Designing a minibinder against a CatB-related O-acetyltransferase

A phenylalanine on a strand near the N terminus stands out in this site on the CatB-related O-acetyltransferase from Acetobacteraceae, where it forms a hydrophobic patch with several isoleucines.

The target sequence is: MSRFSIGKYCSIAGGVIISLGNHRTDTFTTYPFKSLKSEWKNIPDNINDHSTKGDVCIGNDVWIGSGAFIGSGVSIGDGAVIGAKAVVVKDVPAYGIAVGNPARVARSRFDQNTIERLLNIRWWELPHDSVESIIPALMSKNSSIILDEFERIRSEIDLLHSNVDAK

The 80-residue starting binder is: KRTVTVKFKLSNGETKSLTIEVDSDDASLNLRLKANDDGEFTTGGVSLTATIEEDDDDDDEIVLTLRVDDKPRTVRFKVR

Here is the predicted structure of the unmutated complex.
């Protein structure tokens, strides 16, 4: 079983590849005898010829550039950016910008305090109409006034859900 | 190679298509997310989970389960 997930408001350019499994390199052979079982006898039932480093998880508000490669077991955090043709084989933290082969985090989109606030706000979880109403703010550069506004809206929505759940 | 296209509806009422190209060979299992007409695939206000597993009864068949905001849809196809 191989799995990948991708969250809300992501943009994925063409040619992006998600790798979910590879030949094993921890056994005496890399040859995929089990996958070729029509040519071979004596294939054990309980030994696979492929392995994975786990599922691929892509968060929310992620942009993945053209031709990037995402290896198995990689988590790409909310708000991350993956450069064109990057080869991502390690996790990318939230709001990190990763480029190159192998990809490395070149910088973050925002300072750590702003990142923490955005991860608590989670604007992508707001209802459609709420997101629509804040599009001008979402398209603005970082400012504490706008972050205060996002936090207020988040709190109002949370309060409404709490009252519904209590009933 | 097999190509599977699944349509889903965004929260704003628009219909989007996700096309997945499954490339399975004796070296790797790769998924290529195909862009629609404008060269990019966007999720908008929905999340998507794809689960890919081999069929227990037929090793040539792959079971792809897509969940769009936790609503599952299963597609079966041959890759070999």
């Amino acid at each position: 079983m191989s799995r990948f997930s991708i969250g809300k408001y992501c943009s994925i350019a063409g040619g992006v590849i998600i790798s979910l499994g590879n030949h094993r390199t921890d056994t005496f052979t890399t040859y995929p005898f089990k996958s070729l079982k029509s040519e071979w006898k004596n294939i054990p039932d309980n030994i696979n010829d492929h392995s994975t480093k786990g599922d691929v998880c892509i968060g929310n508000d992620v942009w993945i550039g053209s031709g990037a490669f995402i290896g198995s077991g990689v988590s790409i955090g909310d708000g991350a950016v993956i450069g064109a043709k990057a080869v991502v084989v390690k996790d990318v933290p939230a709001y990190g910008i990763a480029v190159g082969n192998p990809a490395r985090v070149a910088r973050s989109r925002f300072d750590q305090n702003t990142i923490e606030r955005l991860l608590n706000i989670r604007w992508w979880e707001l209802p459609h109409d709420s997101v629509e109403s804040i599009i001008p703010a979402l398209m603005s550069k970082n400012s504490s006034i706008i972050l205060d506004e996002f936090e207020r809206i988040r709190s109002e929505i949370d309060l409404l859900h709490s009252n519904v759940d209590a009933k | 190679k097999r190509t599977v296209t699944v349509k889903f509806k965004l929260s704003n009422g628009e219909t989007k298509s996700l096309t997945i190209e499954v490339d399975s060979d004796d070296a790797s299992l790769n998924l290529r997310l195909k862009a629609n007409d404008d060269g990019e695939f966007t999720t908008g206000g929905v999340s998507l989970t794809a689960t890919i597993e081999e069929d227990d009864d037929d090793d040539d068949e792959i079971v792809l389960t897509l969940r769009v905001d936790d609503k599952p849809r299963t597609v079966r196809f041959k890759v070999r």

That phenylalanine is target F4. Binder strands 3, 4 and 5 make backbone hydrogen bonds with the target between S2 and G21. Each mutant below is made from the best design so far, and residues belong to the binder unless assigned to the target. Nothing here is measured: the structures are computer models, and the binding effects are predicted from them.

The first mutant changes A to L at position 50, in strand 5, where alanine touches target F4 and pairs with its backbone. Predicted affinity is higher. Leucine keeps both interactions and probably covers more of the ring, although D59 loses its salt bridge to target K37. L50 is carried forward.

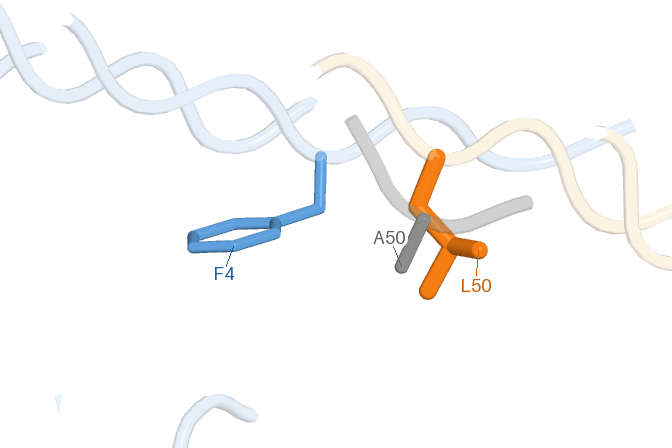
A to L at position 50 beside target F4, with the old side chain gray, the new one orange and the target blue. Only one of the repeated predictions is pictured each time, with dashes for its possible hydrogen bonds; a bond that most other predictions lack is treated as absent in the text.

Next come F to M at position 41, L to N at position 50 and R to Y at position 80. F41, in strand 4, lies against target I12, L50 meets target F4, and R80 has no lasting contact. Predicted affinity falls sharply. The model cannot place the binder reliably, so there are no new contacts to read. A polar asparagine beside target F4 and the loss of the F41 ring are both plausible causes.

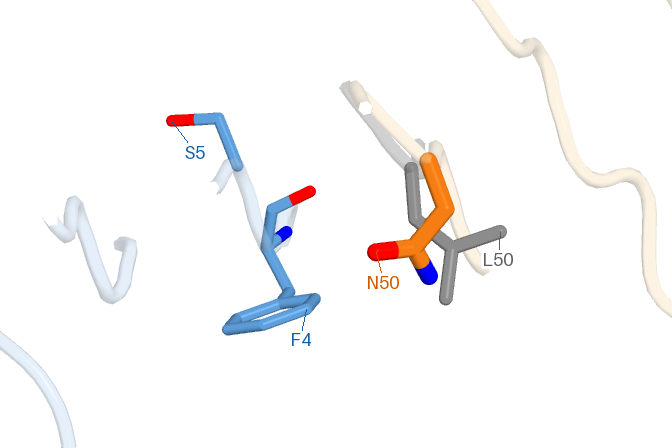
L to N at position 50, with target F4 and S5.

Another mutant combines N to Y at position 12, G to I at position 44 and R to V at position 80, all in loops. N12 starts out touching target H128, G44 bonds to the backbone of target Y9, and R80 is free. The set is predicted to destabilize the complex greatly, and no dependable binding geometry emerges. The loop at 44 may need glycine's flexibility, though this mutant cannot single it out.

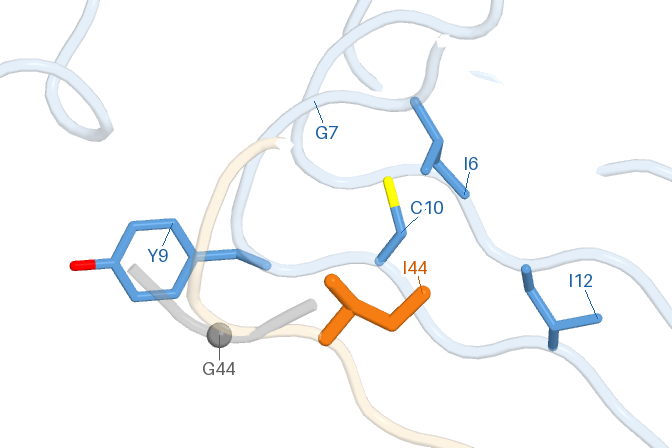
G to I at position 44, with target I6, G7, Y9, C10 and I12.

L to R at position 31 is paired with L to V at position 50. Both leucines touch target F4, and L31, in strand 3, also meets target L20 and the backbone of target I18. Predicted affinity is much lower. The binder shifts, leaving R31 without a steady partner while V50 stays on target F4. A charge probably fits poorly in this hydrophobic patch.

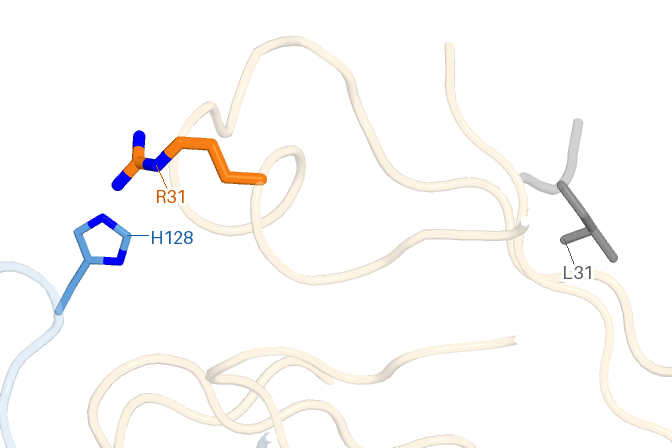
L to R at position 31, with the old binder overlaid on the new pose and target H128 drawn.

Now take A to N at position 27, N to L at position 30 and T to W at position 43. A27 touches target H23, D49 and H50, and N30 touches target I17. T43 rests on target I6 and hydrogen bonds to the backbone of target G7, Y9 and C10. Predicted affinity decreases. N27 bonds to target S35, L30 adds target S19, and W43 contacts target I6, C10 and I12 but keeps only the bond to target G7. The added bulk may not repay the lost hydrogen bonds.

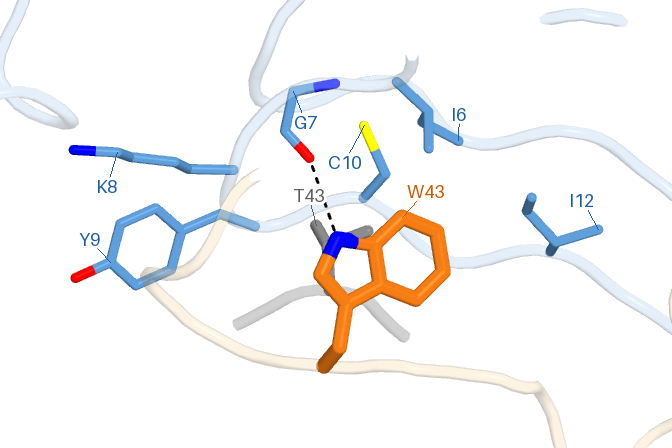
T to W at position 43, with target I6 through C10 and I12.

The following mutant has L to G at position 31, L to N at position 33 and E to G at position 54. Both leucines reach target F4 from strand 3, while E54 has no regular partner. A large drop in predicted affinity follows. None of the new residues holds a contact, and the binder moves so that K7 and F8 meet the patch instead. Stripping out the leucines likely removes the surface that positions strand 3.

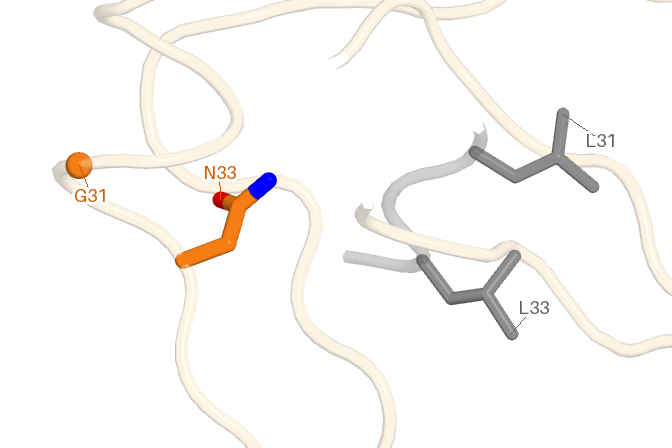
L to G at position 31 and L to N at position 33, with the old binder overlaid on the new pose.

R to V at position 32 comes with D to M at position 69. R32 lies along target I17, and the loop residue D69 grazes target K8. Predicted affinity is about the same. V32 only brushes target V16 and I17, whereas M69 settles against target K8, so loss and gain may cancel. Neither mutation is kept.

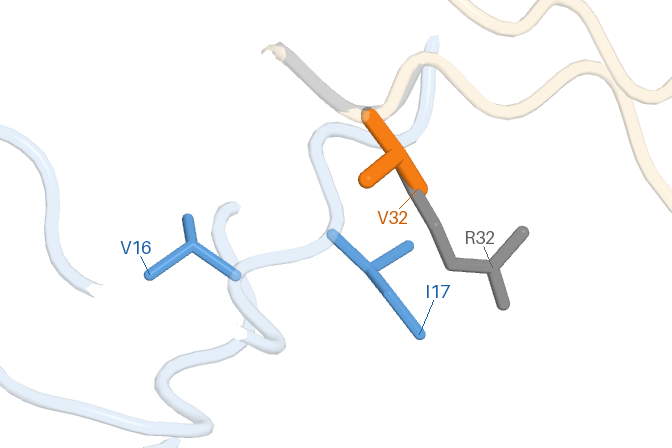
R to V at position 32, with target V16 and I17.

Consider A to T at position 27 with E to I at position 53. A27 sits among target H23, D49 and H50, and E53 touches target M1. The pair is predicted to destabilize the complex. I53 keeps its contact and T27 hydrogen bonds to target H23 and H50, but nearby L29 loses target L20 and its backbone bond to target G21. A larger residue at 27 may push strand 3 out of place.

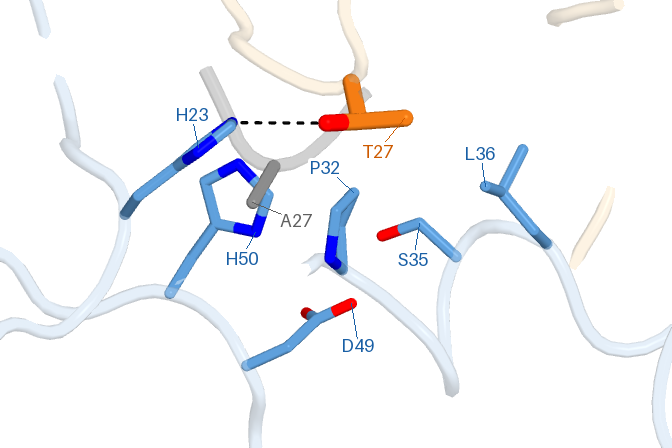
A to T at position 27, with target H23, P32, S35, D49 and H50.

F to S at position 41 is tested alone, replacing the ring that rests on target I12. Predicted affinity is lower. Serine preserves the backbone bond to that isoleucine but loses the side-chain contact, which suggests that strand pairing here benefits from hydrophobic cover.

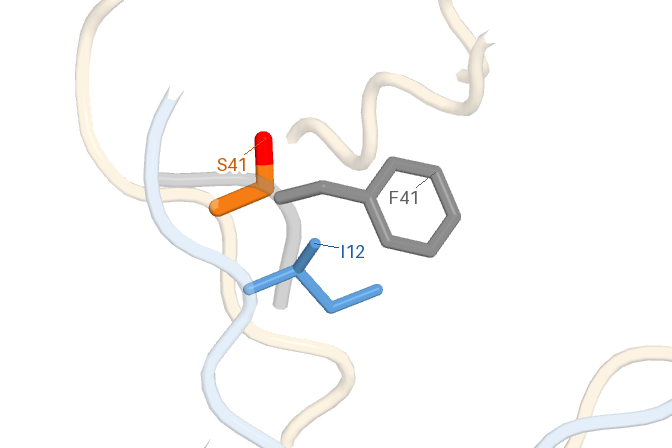
F to S at position 41, with target I12.

Around the start of strand 5, a mutant makes V to S at position 46, S to K at position 47 and T to I at position 49. V46 and S47 skim the target near G7 and K8, and T49 touches target R3 and S5. Predicted affinity increases. S46 remains peripheral, K47 leans on target G7, and I49 lies against target R3. Isoleucine suits a strand and may cover the arginine's aliphatic stem, but the credit cannot be divided. All three join L50 in the best design so far.

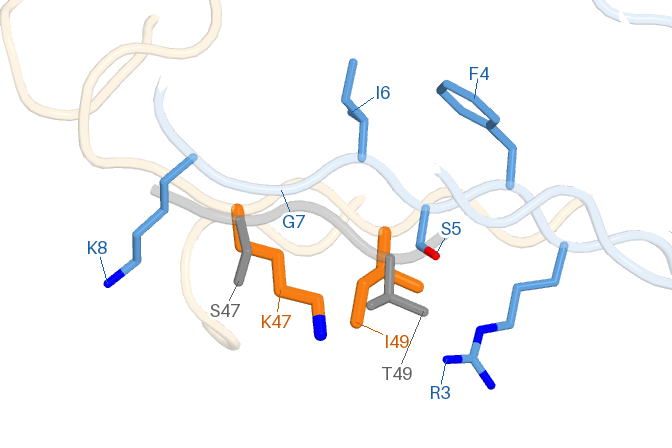
T to I at position 49 and S to K at position 47, with target R3 through K8.

Then come L to I at position 33 and E to F at position 53. L33 now touches target F4, I12 and I18, and E53 touches target M1. There is little change in predicted affinity. I33 keeps only target I12 from that group but adds backbone bonds to target G15 and V16, while F53 stays on target M1. It looks like an even trade, and the mutations are left behind.

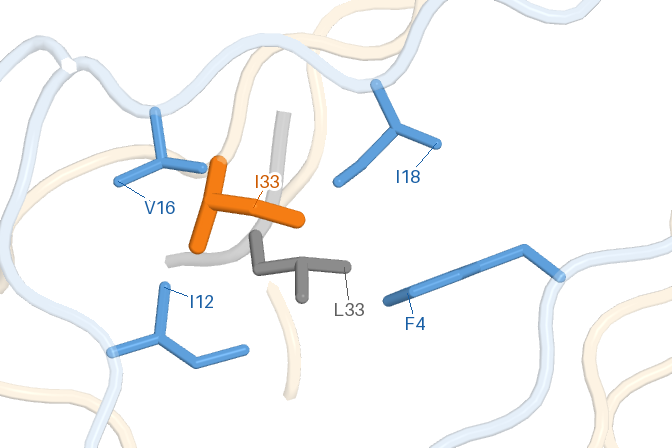
L to I at position 33, with target F4, I12, V16 and I18.

E to F at position 40 is combined with L to I at position 48. E40, in strand 4, contacts target I12 and A13, while L48 meets target I6 through both backbone and side chain. Together they are predicted to stabilize the complex. F40 extends to target S11 as well, and I48 retains the leucine's interactions. A ring plausibly suits this uncharged surface better than a carboxylate, though I48 may contribute. Both are carried forward.

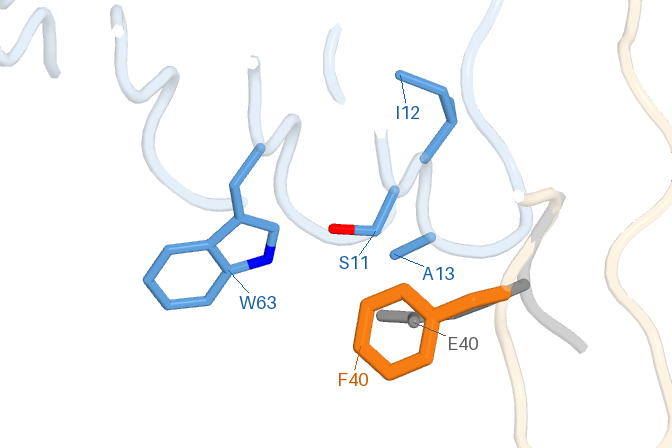
E to F at position 40, with target S11, I12, A13 and W63.

The next pair is N to K at position 30 and I to V at position 52. N30 touches target I17, and I52, in strand 5, pairs with the backbone of target S2. Predicted affinity decreases. Both interactions survive, so the contacts do not explain the loss.

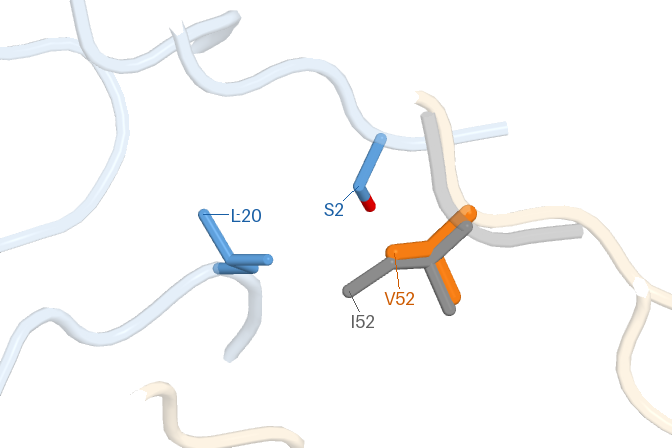
I to V at position 52, with target S2 and L20.

G to D at position 44 is then tried with I to V at position 52. The old residues make backbone bonds to target Y9 and S2, respectively. Predicted affinity is far lower. Those bonds persist and V52 reaches target L20, but L31 comes off target F4. As in the earlier mutant at 44, replacing glycine may strain the loop.

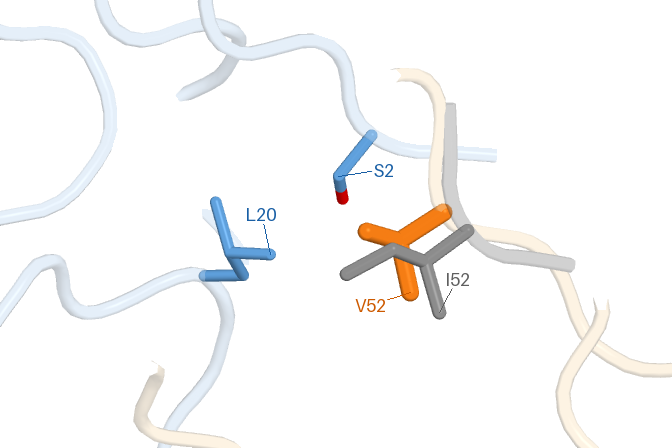
I to V at position 52 in this double mutant, with target S2 and L20.

I to V at position 52 also appears by itself, at the residue paired with target S2. It lowers predicted affinity. The backbone bond is unchanged and the contacts offer no clear cause, but valine alone could account for the loss seen alongside K30.

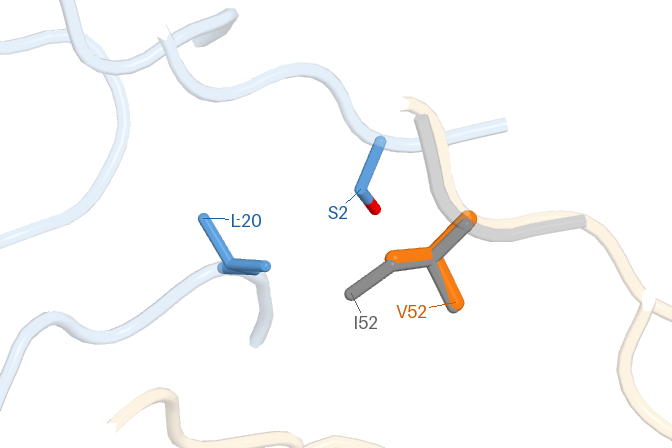
I to V at position 52 alone, with target S2 and L20.

A further mutant joins L to I at position 29, I to V at position 52 and D to E at position 59. L29 touches and pairs with target L20, I52 pairs with target S2, and D59 currently has no stable contact. Predicted affinity is essentially unchanged. I29 and V52 keep those interactions, and E59 takes over a salt bridge to target K37 from D60. I29, E59 or both apparently offset the valine, but the best design so far stays as it is.

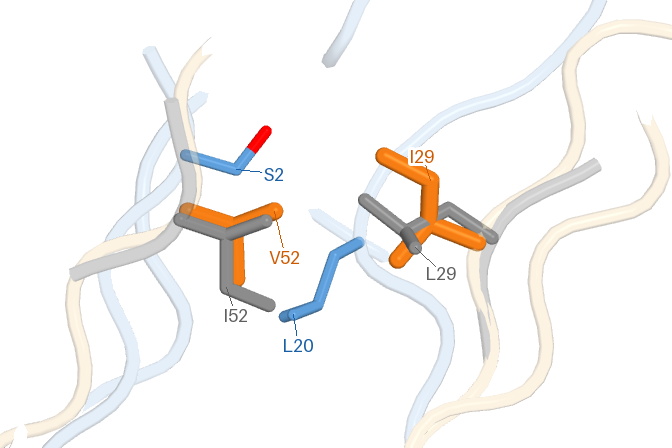
L to I at position 29 and I to V at position 52, with target S2 and L20.

R to K at position 32 arrives with A to S at position 35. R32 rests on target I17, and A35, in a loop, lightly touches target G14. This is predicted to destabilize the complex. K32 still meets target I17, while S35 has no steady contact. These small differences do not show which mutation is responsible.

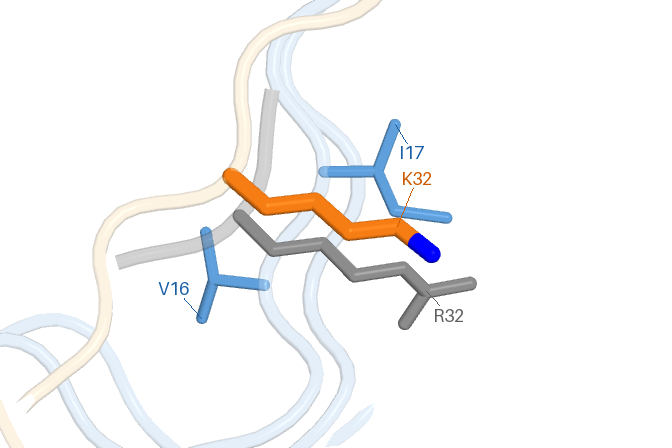
R to K at position 32, with target V16 and I17.

G to D at position 44 is tested on its own, at the glycine bonded to the backbone of target Y9. Predicted affinity decreases steeply. That bond remains, yet L31 again leaves target F4, and D26 and A27 lose their bonds to target H23 and H50. Glycine allows backbone angles that other residues resist, so replacing it may distort the loop and alter how the whole binder sits.

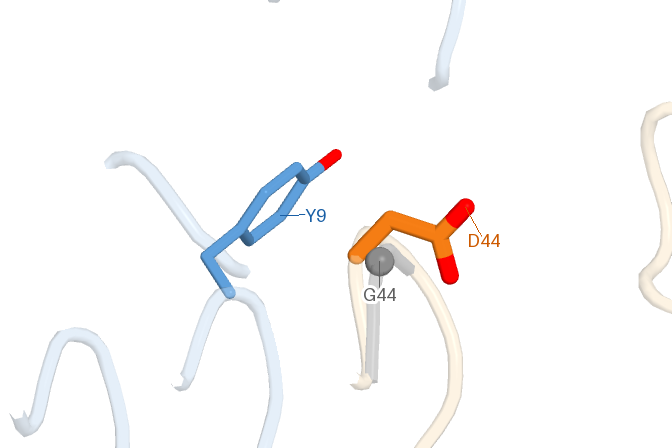
G to D at position 44, with target Y9.

The best design overall carries F40, S46, K47, I48, I49 and L50, and has a confidently modelled interface and much higher predicted affinity than the start. Its sequence is: KRTVTVKFKLSNGETKSLTIEVDSDDASLNLRLKANDDGFFTTGGSKIILTIEEDDDDDDEIVLTLRVDDKPRTVRFKVR

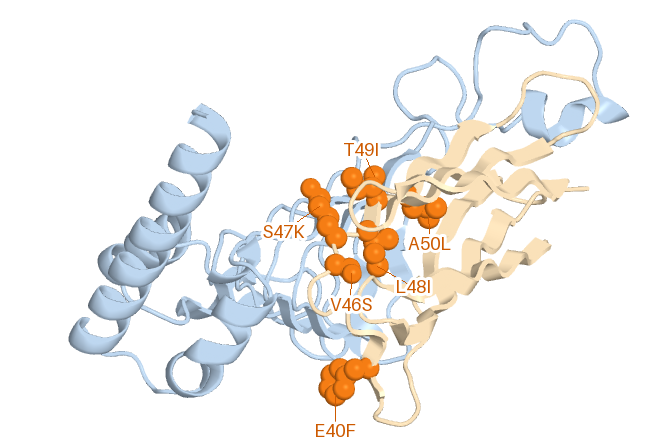
The final complex, with the target pale blue, the binder pale orange and side chains that differ from the start as orange spheres.

For this target, the predictions favor a binder that pairs its strands with the target backbone and covers target F4, I6, I12, I18 and L20 with hydrophobic side chains. That means leucine at 31 and 50, phenylalanine at 41, and leucine or isoleucine at 29, 33 and 48. Isoleucine is preferred to valine at 52. An aromatic residue at 40 and isoleucine at 49 belong to favorable combinations, though neither is tested alone.

In the loop facing target G7 to C10, the predictions favor glycine at 44 and, less certainly, a hydrogen-bonding threonine at 43. Position 27 appears best kept small. They argue against polar or charged residues at 31, 33, 41 and 50, and against bulk that gains surface contact at the expense of hydrogen bonds to the target backbone.